Side-chain changes in a minibinder against a Pedomonas hemerythrin domain-containing protein

The target, a hemerythrin domain-containing protein from Pedomonas, has the sequence: MPTNTTGGRPDASRTTSLGAGEKVLDATDLLQRDHRQVESWFHACESLSDDQQKAELVQKICMALKVHTQIEEEIFYPRARAETGEQGLIEEAIQEHAEVKQMIADIEQRQSQGQDCTEQLEAMRQAVQHHVQEEENEMFPKVRSSDVDLFALGSELATRRSELMQQLSASKTQSNLGRSDDSGQGL

The starting design, a 69-residue minibinder, is: QIDEEEMERAAEEAMRLFEEGKYEEMYKVFDEVLEKYGEEAFMEFINRFDEEFDKLYDGDDKKKKKKKQ

Co-folded model of the target and the binder:
Amino acid sequence: MPTNTTGGRPDASRTTSLGAGEKVLDATDLLQRDHRQVESWFHACESLSDDQQKAELVQKICMALKVHTQIEEEIFYPRARAETGEQGLIEEAIQEHAEVKQMIADIEQRQSQGQDCTEQLEAMRQAVQHHVQEEENEMFPKVRSSDVDLFALGSELATRRSELMQQLSASKTQSNLGRSDDSGQGL
Amino acid sequence: QIDEEEMERAAEEAMRLFEEGKYEEMYKVFDEVLEKYGEEAFMEFINRFDEEFDKLYDGDDKKKKKKKQ
């Protein structure tokens, strides 16, 4: 447990102060940690052979991506656009989000129907990988070079992430409990 | 059968490796847990790791992340 940073400002770089006891992280560090978590879920999914265990992990991937794209679109992208002027990068990122959201919807529909989604999951992994590379190699450096207060933005993102994770868990639970028998289907 | 203490230790090791950016070593921990305990227990390990991961985002809330219903 690293506590050696309590006396001063830790290096706020995205790679050196992840997760310690101080949670106010640089906004790009927070988003990159989400990227790595999703990548670890994709890795774990490749190692599983049991359909139910795979499906559970796929649900974690889809939830993580929904939350991630939402906090970017609600909070990060508008701030990045305002502070960097990078309209093109932001518009492209939003388009890539739309593609991933369609892939999520397709995967979730297939899972609800008991259909195999191996091919769709791999396509999503590649789309996510491409999107992540564009953000980390192009957009995030420009945001870090701007006048954005990365720690204030990071706090906003973290708070919203927690709220959305709770909402999506509750919504997923309601979907699971939504059961196919609609009380209105007498005839 | 999984030993709860071994599972917790593995999840803590994986989280430490994640925080250090040592993702290849973290993946090896994942693979070892899967081989040693099987897929059902591996998913329990994954859920523990996921809980630890989410706690990293709760630092602006000094209260524990215990939602009391």
């Amino acid at each position: 447990m690293p506590t050696n940073t309590t006396g001063g400002r830790p290096d706020a770089s995205r790679t050196t102060s992840l997760g310690a006891g101080e949670k106010v992280l640089d906004a790009t560090d927070l988003l990159q940690r989400d990227h790595r978590q999703v990548e670890s879920w994709f890795h774990a999914c490749e190692s599983l052979s049991d359909d139910q265990q795979k499906a559970e992990l796929v649900q974690k991937i889809c939830m993580a991506l929904k939350v991630h794209t939402q906090i970017e679109e609600e909070i990060f992208y508008p701030r990045a656009r305002a502070e960097t002027g990078e309209q093109g990068l932001i518009e492209e990122a939003i388009q890539e989000h739309a593609e991933v959201k369609q892939m999520i919807a397709d995967i979730e529909q297939r899972q609800s129907q008991g259909q195999d989604c191996t091919e769709q999951l791999e396509a999503m992994r590649q789309a996510v990988q491409h999107h992540v590379q564009e953000e980390e190699n192009e957009m995030f450096p420009k945001v870090r070079s701007s006048d954005v207060d990365l720690f204030a933005l990071g706090s906003e993102l973290a708070t919203r992430r927690s709220e959305l994770m709770q909402q999506l868990s509750a919504s997923k639970t309601q979907s699971n409990l939504g059961r196919s028998d609609d009380s209105g289907q007498g005839l | 059968q999984i030993d709860e203490e071994e599972m917790e230790r593995a999840a803590e090791e994986a989280m430490r490796l994640f925080e250090e950016g040592k993702y290849e070593e973290m993946y090896k921990v994942f693979d070892e847990v899967l081989e040693k305990y099987g897929e059902e227990a591996f998913m329990e390990f994954i859920n523990r790791f996921d809980e630890e991961f989410d706690k990293l985002y709760d630092g602006d809330d000094k209260k524990k992340k215990k939602k009391k219903q």

The site is a largely helical surface running from the target's L30 to K60, with A158 and R161 alongside. It mixes nonpolar side chains, such as W41 and L48, with charged ones, such as R33, D34 and E56. The binder meets it mainly through its second and third helices. All structures and binding effects described here are computed, and none has been measured. Each candidate is made from the best design so far, called the baseline, and compared with it.

The first candidate combines F30V, F42W and M43I. The binder's F30 rests on the target's S40 and W41, F42 on A44 and L48, and M43 on Q53, E56 and L57. Against the target, this form is predicted to perform far worse than the baseline. No reliable pose emerges. Shrinking one nonpolar side chain, enlarging another and branching a third may together spoil the fit.

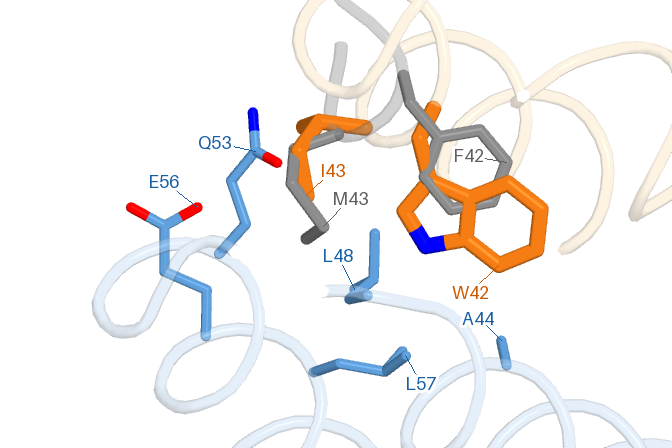
M43I and F42W near the target's A44, L48, Q53, E56 and L57, with old side chains gray, new ones orange and target residues blue. Only one of the repeated predictions is pictured each time, with dashes for its possible hydrogen bonds; only those that persist from model to model count as bonds in the text.

Next, L34Y replaces a leucine lying against the target's S47, and D54S replaces an aspartate paired with its R161. The binder with these changes is expected to underperform the baseline. Y34 keeps the packing and adds a hydrogen bond to the backbone of S47, but S54 makes no lasting contact. The lost salt bridge may outweigh the new bond.

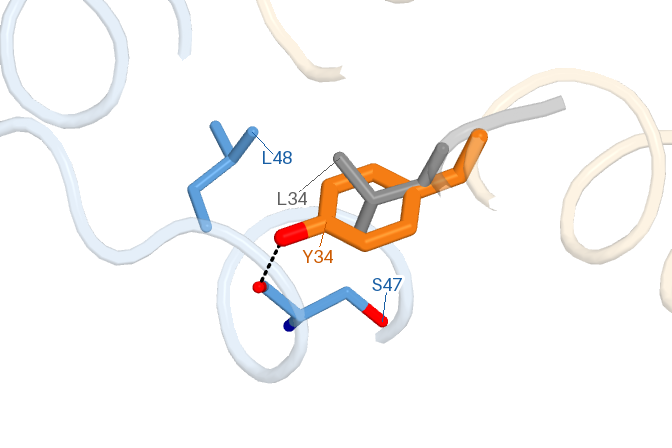
L34Y beside the target's S47 and L48.

F42V, F49S and F53K replace three phenylalanines, which respectively contact the target's A44 and L48, its W41, and its R33, Q37 and R161. Under these changes, predicted affinity falls sharply. The complex cannot be modelled with confidence. Much nonpolar surface is removed, and a lysine between arginines would plausibly be repelled.

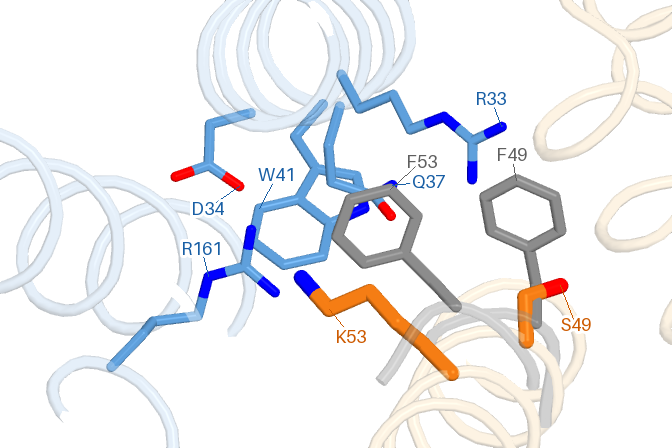
F53K and F49S with the target's R33, D34, Q37, W41 and R161.

Another candidate carries L34F, L56K and Y57F. The binder's L34 touches the target's S47 and L56 its K23, while Y57 packs against L30, A158 and R161 and hydrogen-bonds to D34 and the L30 backbone. This form is predicted to perform far worse than the baseline. F34 still meets S47, but K56 has no steady partner, F57 lacks the hydroxyl for those bonds, and the binder moves. The losses at 56 and 57 are the likelier causes.

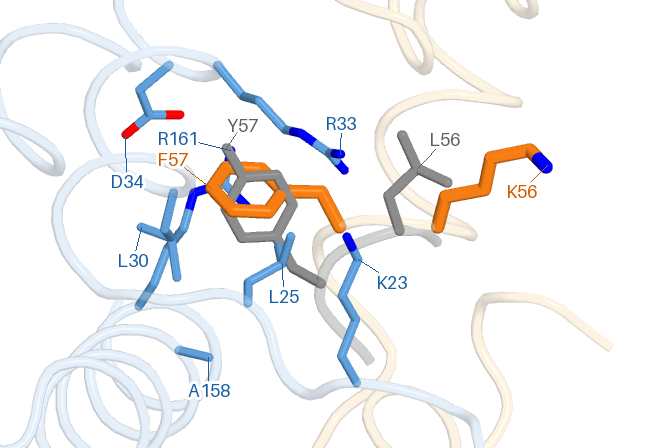
Y57F and L56K among the target's K23, L25, L30, R33, D34, A158 and R161.

E39S and F42Y alter the third helix. The binder's E39 hydrogen-bonds to the target's S49 and D50 while sitting near the negative charge of the latter, and F42 covers A44 and L48. The binder with this pair is predicted to outbind the baseline, and both changes are carried forward. In a shifted pose, S39 hydrogen-bonds to the target's Q53, Y42 retains the old packing, and the binder's I46 reaches the target's L57. Relief of charge repulsion is a plausible reason, though neither change is tested alone.

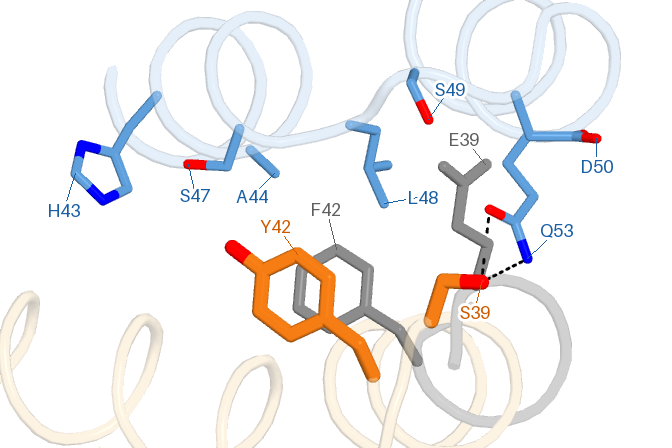
E39S and F42Y near the target's H43, A44, S47, L48, S49, D50 and Q53.

Y23D, E24I and F53Y follow. The binder's Y23 leans on the target's R36, E24 has no steady partner, and F53 lies against R33 and Q37. Under this set, computed affinity goes down. Y53 gains hydrogen bonds to the target's D34, but D23 only grazes R36, I24 remains out of contact, and the binder's L56 leaves R33. The new bonds may not repay the cost of disturbed packing.

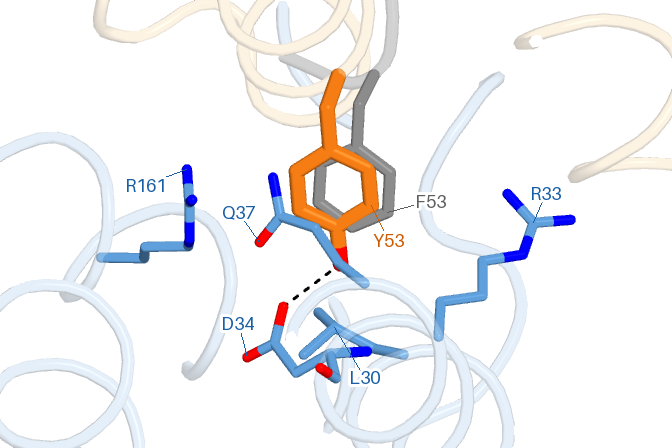
F53Y with the target's L30, R33, D34, Q37 and R161.

K62Y, K65Y and K66F replace lysines in the binder's tail, none of which holds the target steadily. Against the target, this form is predicted to perform better than the baseline, and all three changes are kept. Y62 packs against the target's A158 and T159 and hydrogen-bonds to the latter, Y65 pairs backbone to backbone with L25, and F66 settles among L25, D26, L30, G154, S155 and A158. The rings probably extend the interface over a patch poorly suited to lysine, although shedding positive charge may also help.

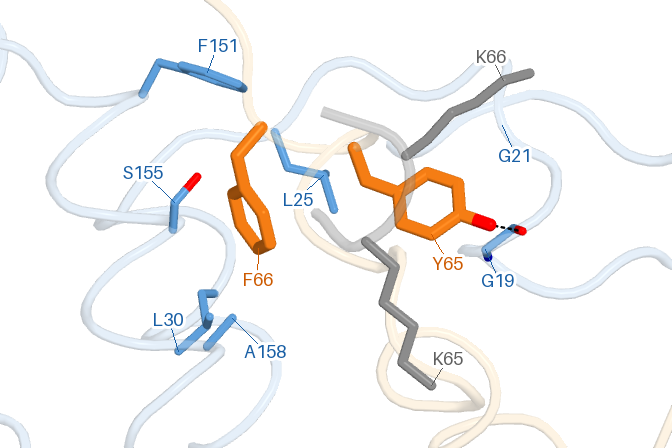
K66F and K65Y, with the old binder laid onto the new pose, near the target's G19, G21, L25, L30, F151, S155 and A158.

Y27N, L56A and D61G each shorten a side chain. The binder's Y27 lies on the target's S40 and H43 and hydrogen-bonds to the S40 backbone, L56 now contacts L25 and R33, and D61 has no regular partner. The resulting binder is expected to underperform the baseline by a wide margin. N27 retains only H43, A56 scarcely reaches its neighbors, and Y62 leaves the target's T159. Reduced packing probably outweighs the contacts gained elsewhere, including a salt bridge from the binder's E19 to R33.

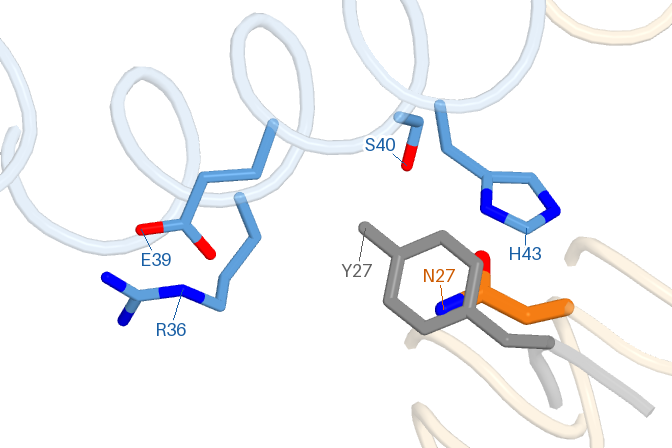
Y27N beside the target's R36, E39, S40 and H43.

In the next candidate, Y23Q removes the ring on the target's R36, while E40D and K68N alter residues that merely brush its Q53 and its D149 and F151, respectively. Under these changes, predicted affinity holds roughly steady, and the baseline stays. Q23 makes only glancing contact, N68 has no stable partner, and D40 hydrogen-bonds to Q53. Either the ring at 23 matters little or the new bond offsets its loss.

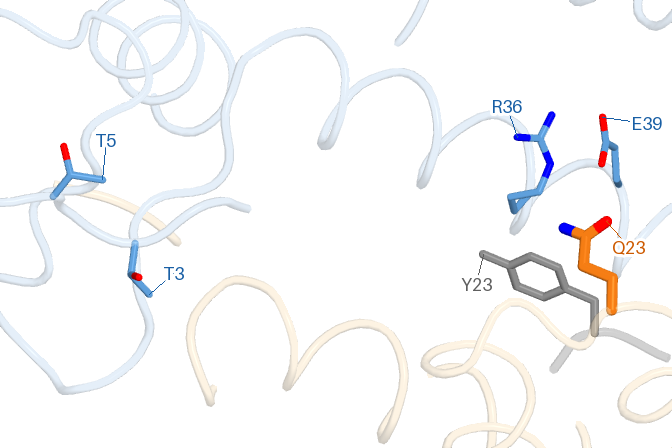
Y23Q with the target's T3, T5, R36 and E39.

Y27N, which replaces the tyrosine on the target's S40 and H43, is then paired with D58G at a loop position without steady contact. This form is predicted to perform worse than the baseline. N27 again holds only H43, and the shifted binder loses the hydrogen bond from its D50 to the target's W41. Asparagine seems too small to do the tyrosine's work, though glycine could also loosen the loop.

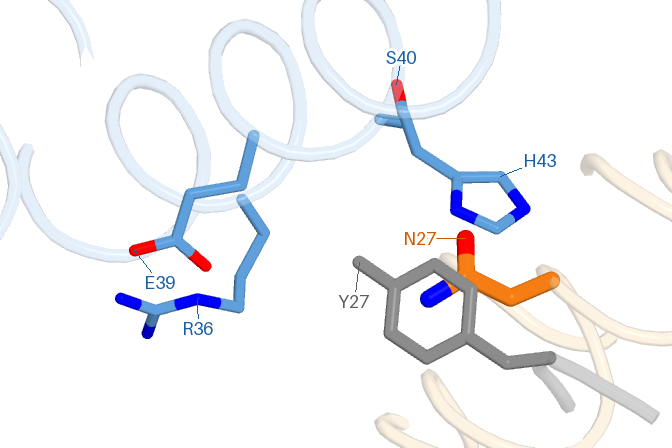
Y27N near the target's R36, E39, S40 and H43.

A further candidate joins Y27N, at the same contact with S40 and H43, to I46V, which trims an isoleucine resting on the target's L57. This binder is predicted to underperform the baseline greatly. N27 hardly touches the target, and V46 lies against W41 and K60 instead of L57. Every candidate with Y27N has lost ground, which implicates that change without isolating it.

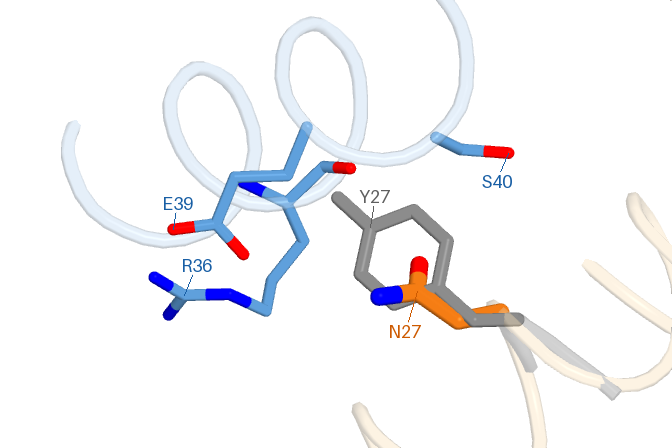
Y27N, with the old binder laid onto the new pose, beside the target's R36, E39 and S40.

M26S changes a second-helix residue with no steady target contact, and the accompanying K68N replaces the lysine skimming the target's D149 and F151. Under this pair, computed affinity drops steeply. Neither new residue engages the target, yet the binder's F18 loses its packing on R33, and Y27 and F30 lose interactions with S40. Since K68N appeared earlier without evident cost, M26S is the stronger suspect, perhaps because methionine supports the binder's own fold.

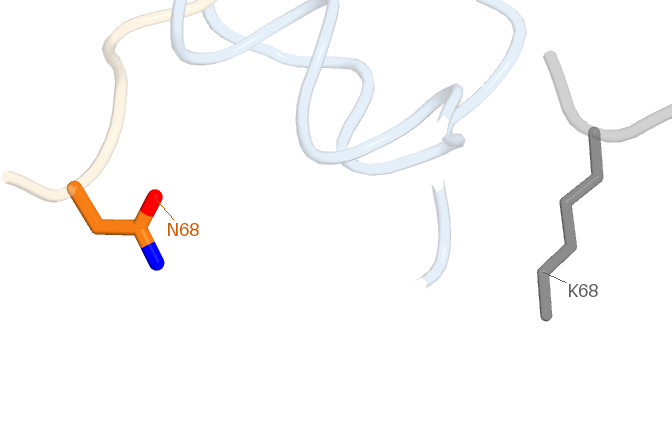
K68N, with the old binder laid onto the new pose and no target residue close enough to be drawn.

D31R and D50K reverse two charges. The binder's D31 hydrogen-bonds to the target's H43, while its D50 hydrogen-bonds to Q37 and W41 and forms a salt bridge with K60. Against the target, this form is predicted to perform far worse than the baseline. No dependable pose is found. Both new side chains are poor hydrogen-bond acceptors, and K50 would presumably repel K60.

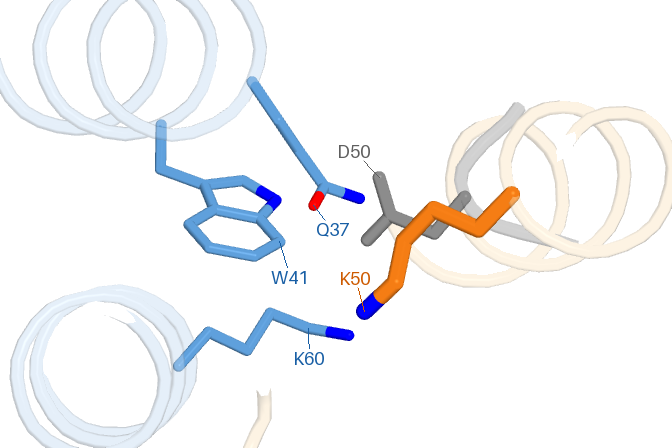
D50K, with the variant laid onto the earlier design's pose, near the target's Q37, W41 and K60.

N47D alters a residue hydrogen-bonded to the target's K60, and Y62F alters one that covers A158 and T159 and bonds to the latter. The binder with both is expected to match the baseline, which is retained. D47 forms a salt bridge with K60 but sits near the target's negative E56, so the effects may cancel. F62 packs as before, suggesting that the hydroxyl is dispensable.

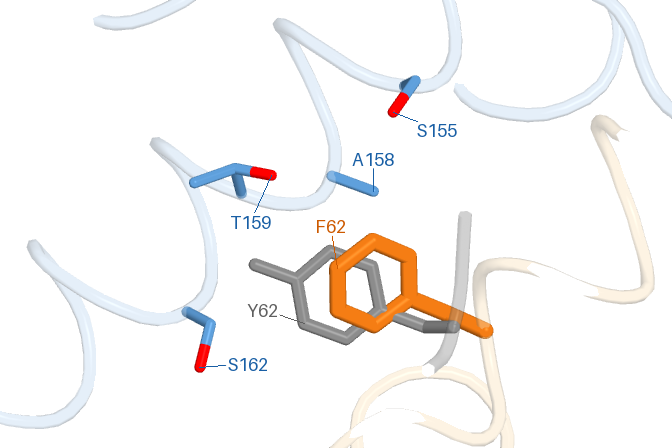
Y62F with the target's S155, A158, T159 and S162.

K63Y changes a tail residue with no steady partner, while F66M replaces the ring lodged between the target's L25, L30 and A158. Under these changes, predicted affinity is about the same, and neither is adopted. Y63 finds no partner, M66 only skims L25, and the binder's Y62 and Y65 lose their hydrogen bonds, although Y57 regains one to the L30 backbone. The contacts do not explain why so much loss is tolerated, which cautions against crediting F66 alone for the tail's earlier gain.

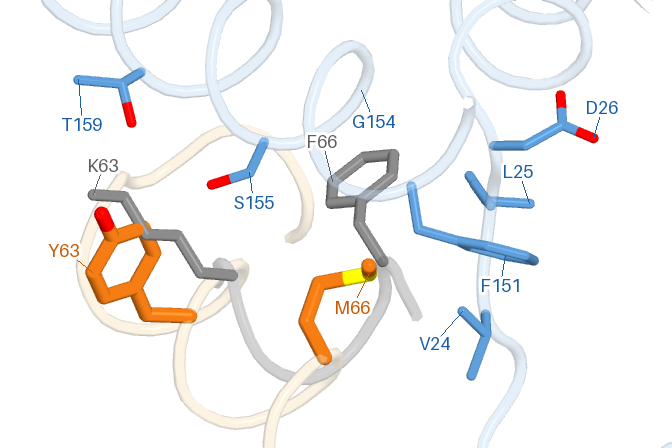
F66M and K63Y near the target's V24, L25, D26, F151, G154, S155 and T159.

F30L, F53M and Y65F come next. The binder's F30 now rests on the target's S40 and H43, F53 lies along R33 and Q37, and Y65 pairs with the L25 backbone. This form is predicted to perform far worse than the baseline. L30 of the binder barely reaches S40, M53 keeps its packing but loses a backbone hydrogen bond to R33, and F65 moves to V24 and F151. Losing the rings at 30 and 53 may unseat the helices.

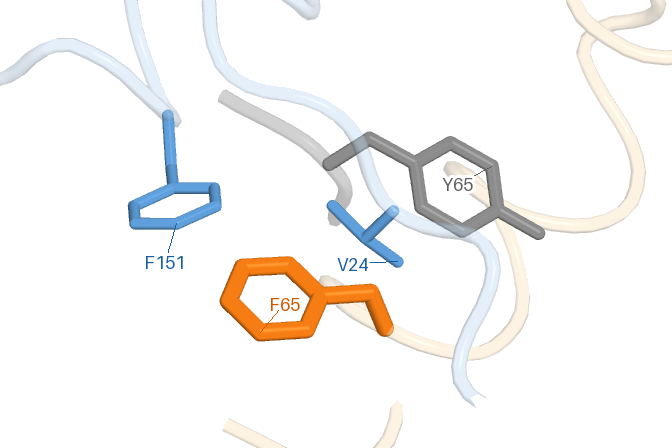
Y65F, with the old binder laid onto the new pose, beside the target's V24 and F151.

S39A removes the hydroxyl bonded to the target's Q53, and I46F enlarges the side chain on its L57. The binder with this pair is expected to underperform the baseline severely. A39 loses contact, and although F46 touches W41, A44 and L57, the binder's M43 comes away from E56 and L57, and N47 from K60. The bulky ring may prise this part of the helix off the target.

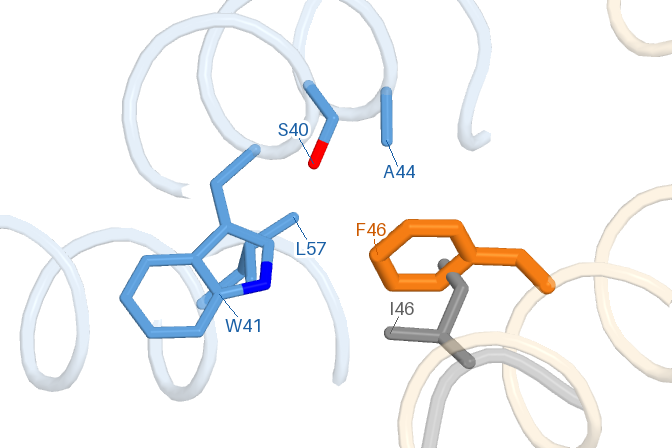
I46F among the target's S40, W41, A44 and L57.

The best design overall carries E39S, F42Y, K62Y, K65Y and K66F. It has a confidently modelled interface and is predicted to bind far better than the starting design. Its sequence is: QIDEEEMERAAEEAMRLFEEGKYEEMYKVFDEVLEKYGSEAYMEFINRFDEEFDKLYDGDDYKKYFKKQ

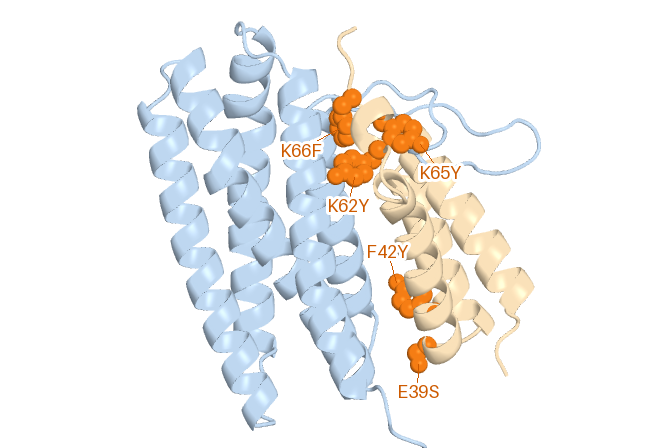
The final complex, with the target pale blue, the binder pale orange and side chains that differ from the start as orange spheres.

The predictions favor a broad aromatic and nonpolar binder face with well-placed polar groups, although grouped changes leave individual contributions uncertain. They favor tyrosine at 27 and phenylalanine at 30 over the target's S40 and H43, tyrosine at 42 over A44 and L48, and methionine and isoleucine at 43 and 46 against L57. Further along, they favor phenylalanine at 53 on R33 and Q37, leucine at 56 on L25 and R33, and tyrosine at 57 on L30, A158 and R161. Aspartates at 31 and 50 suit the target's H43 and K60, and a small neutral serine at 39 suits Q53. In the tail, aromatic residues at 62, 65 and 66 are preferred as a group to lysines, with some latitude at 62 and 66.

The predictions argue against reversing the charges at 31 and 50, placing an acid near the target's D50, shrinking the side chains at 27, 30 and 56, and resizing the one at 46. They also favor keeping the binder's M26, which may support the interface without being part of it.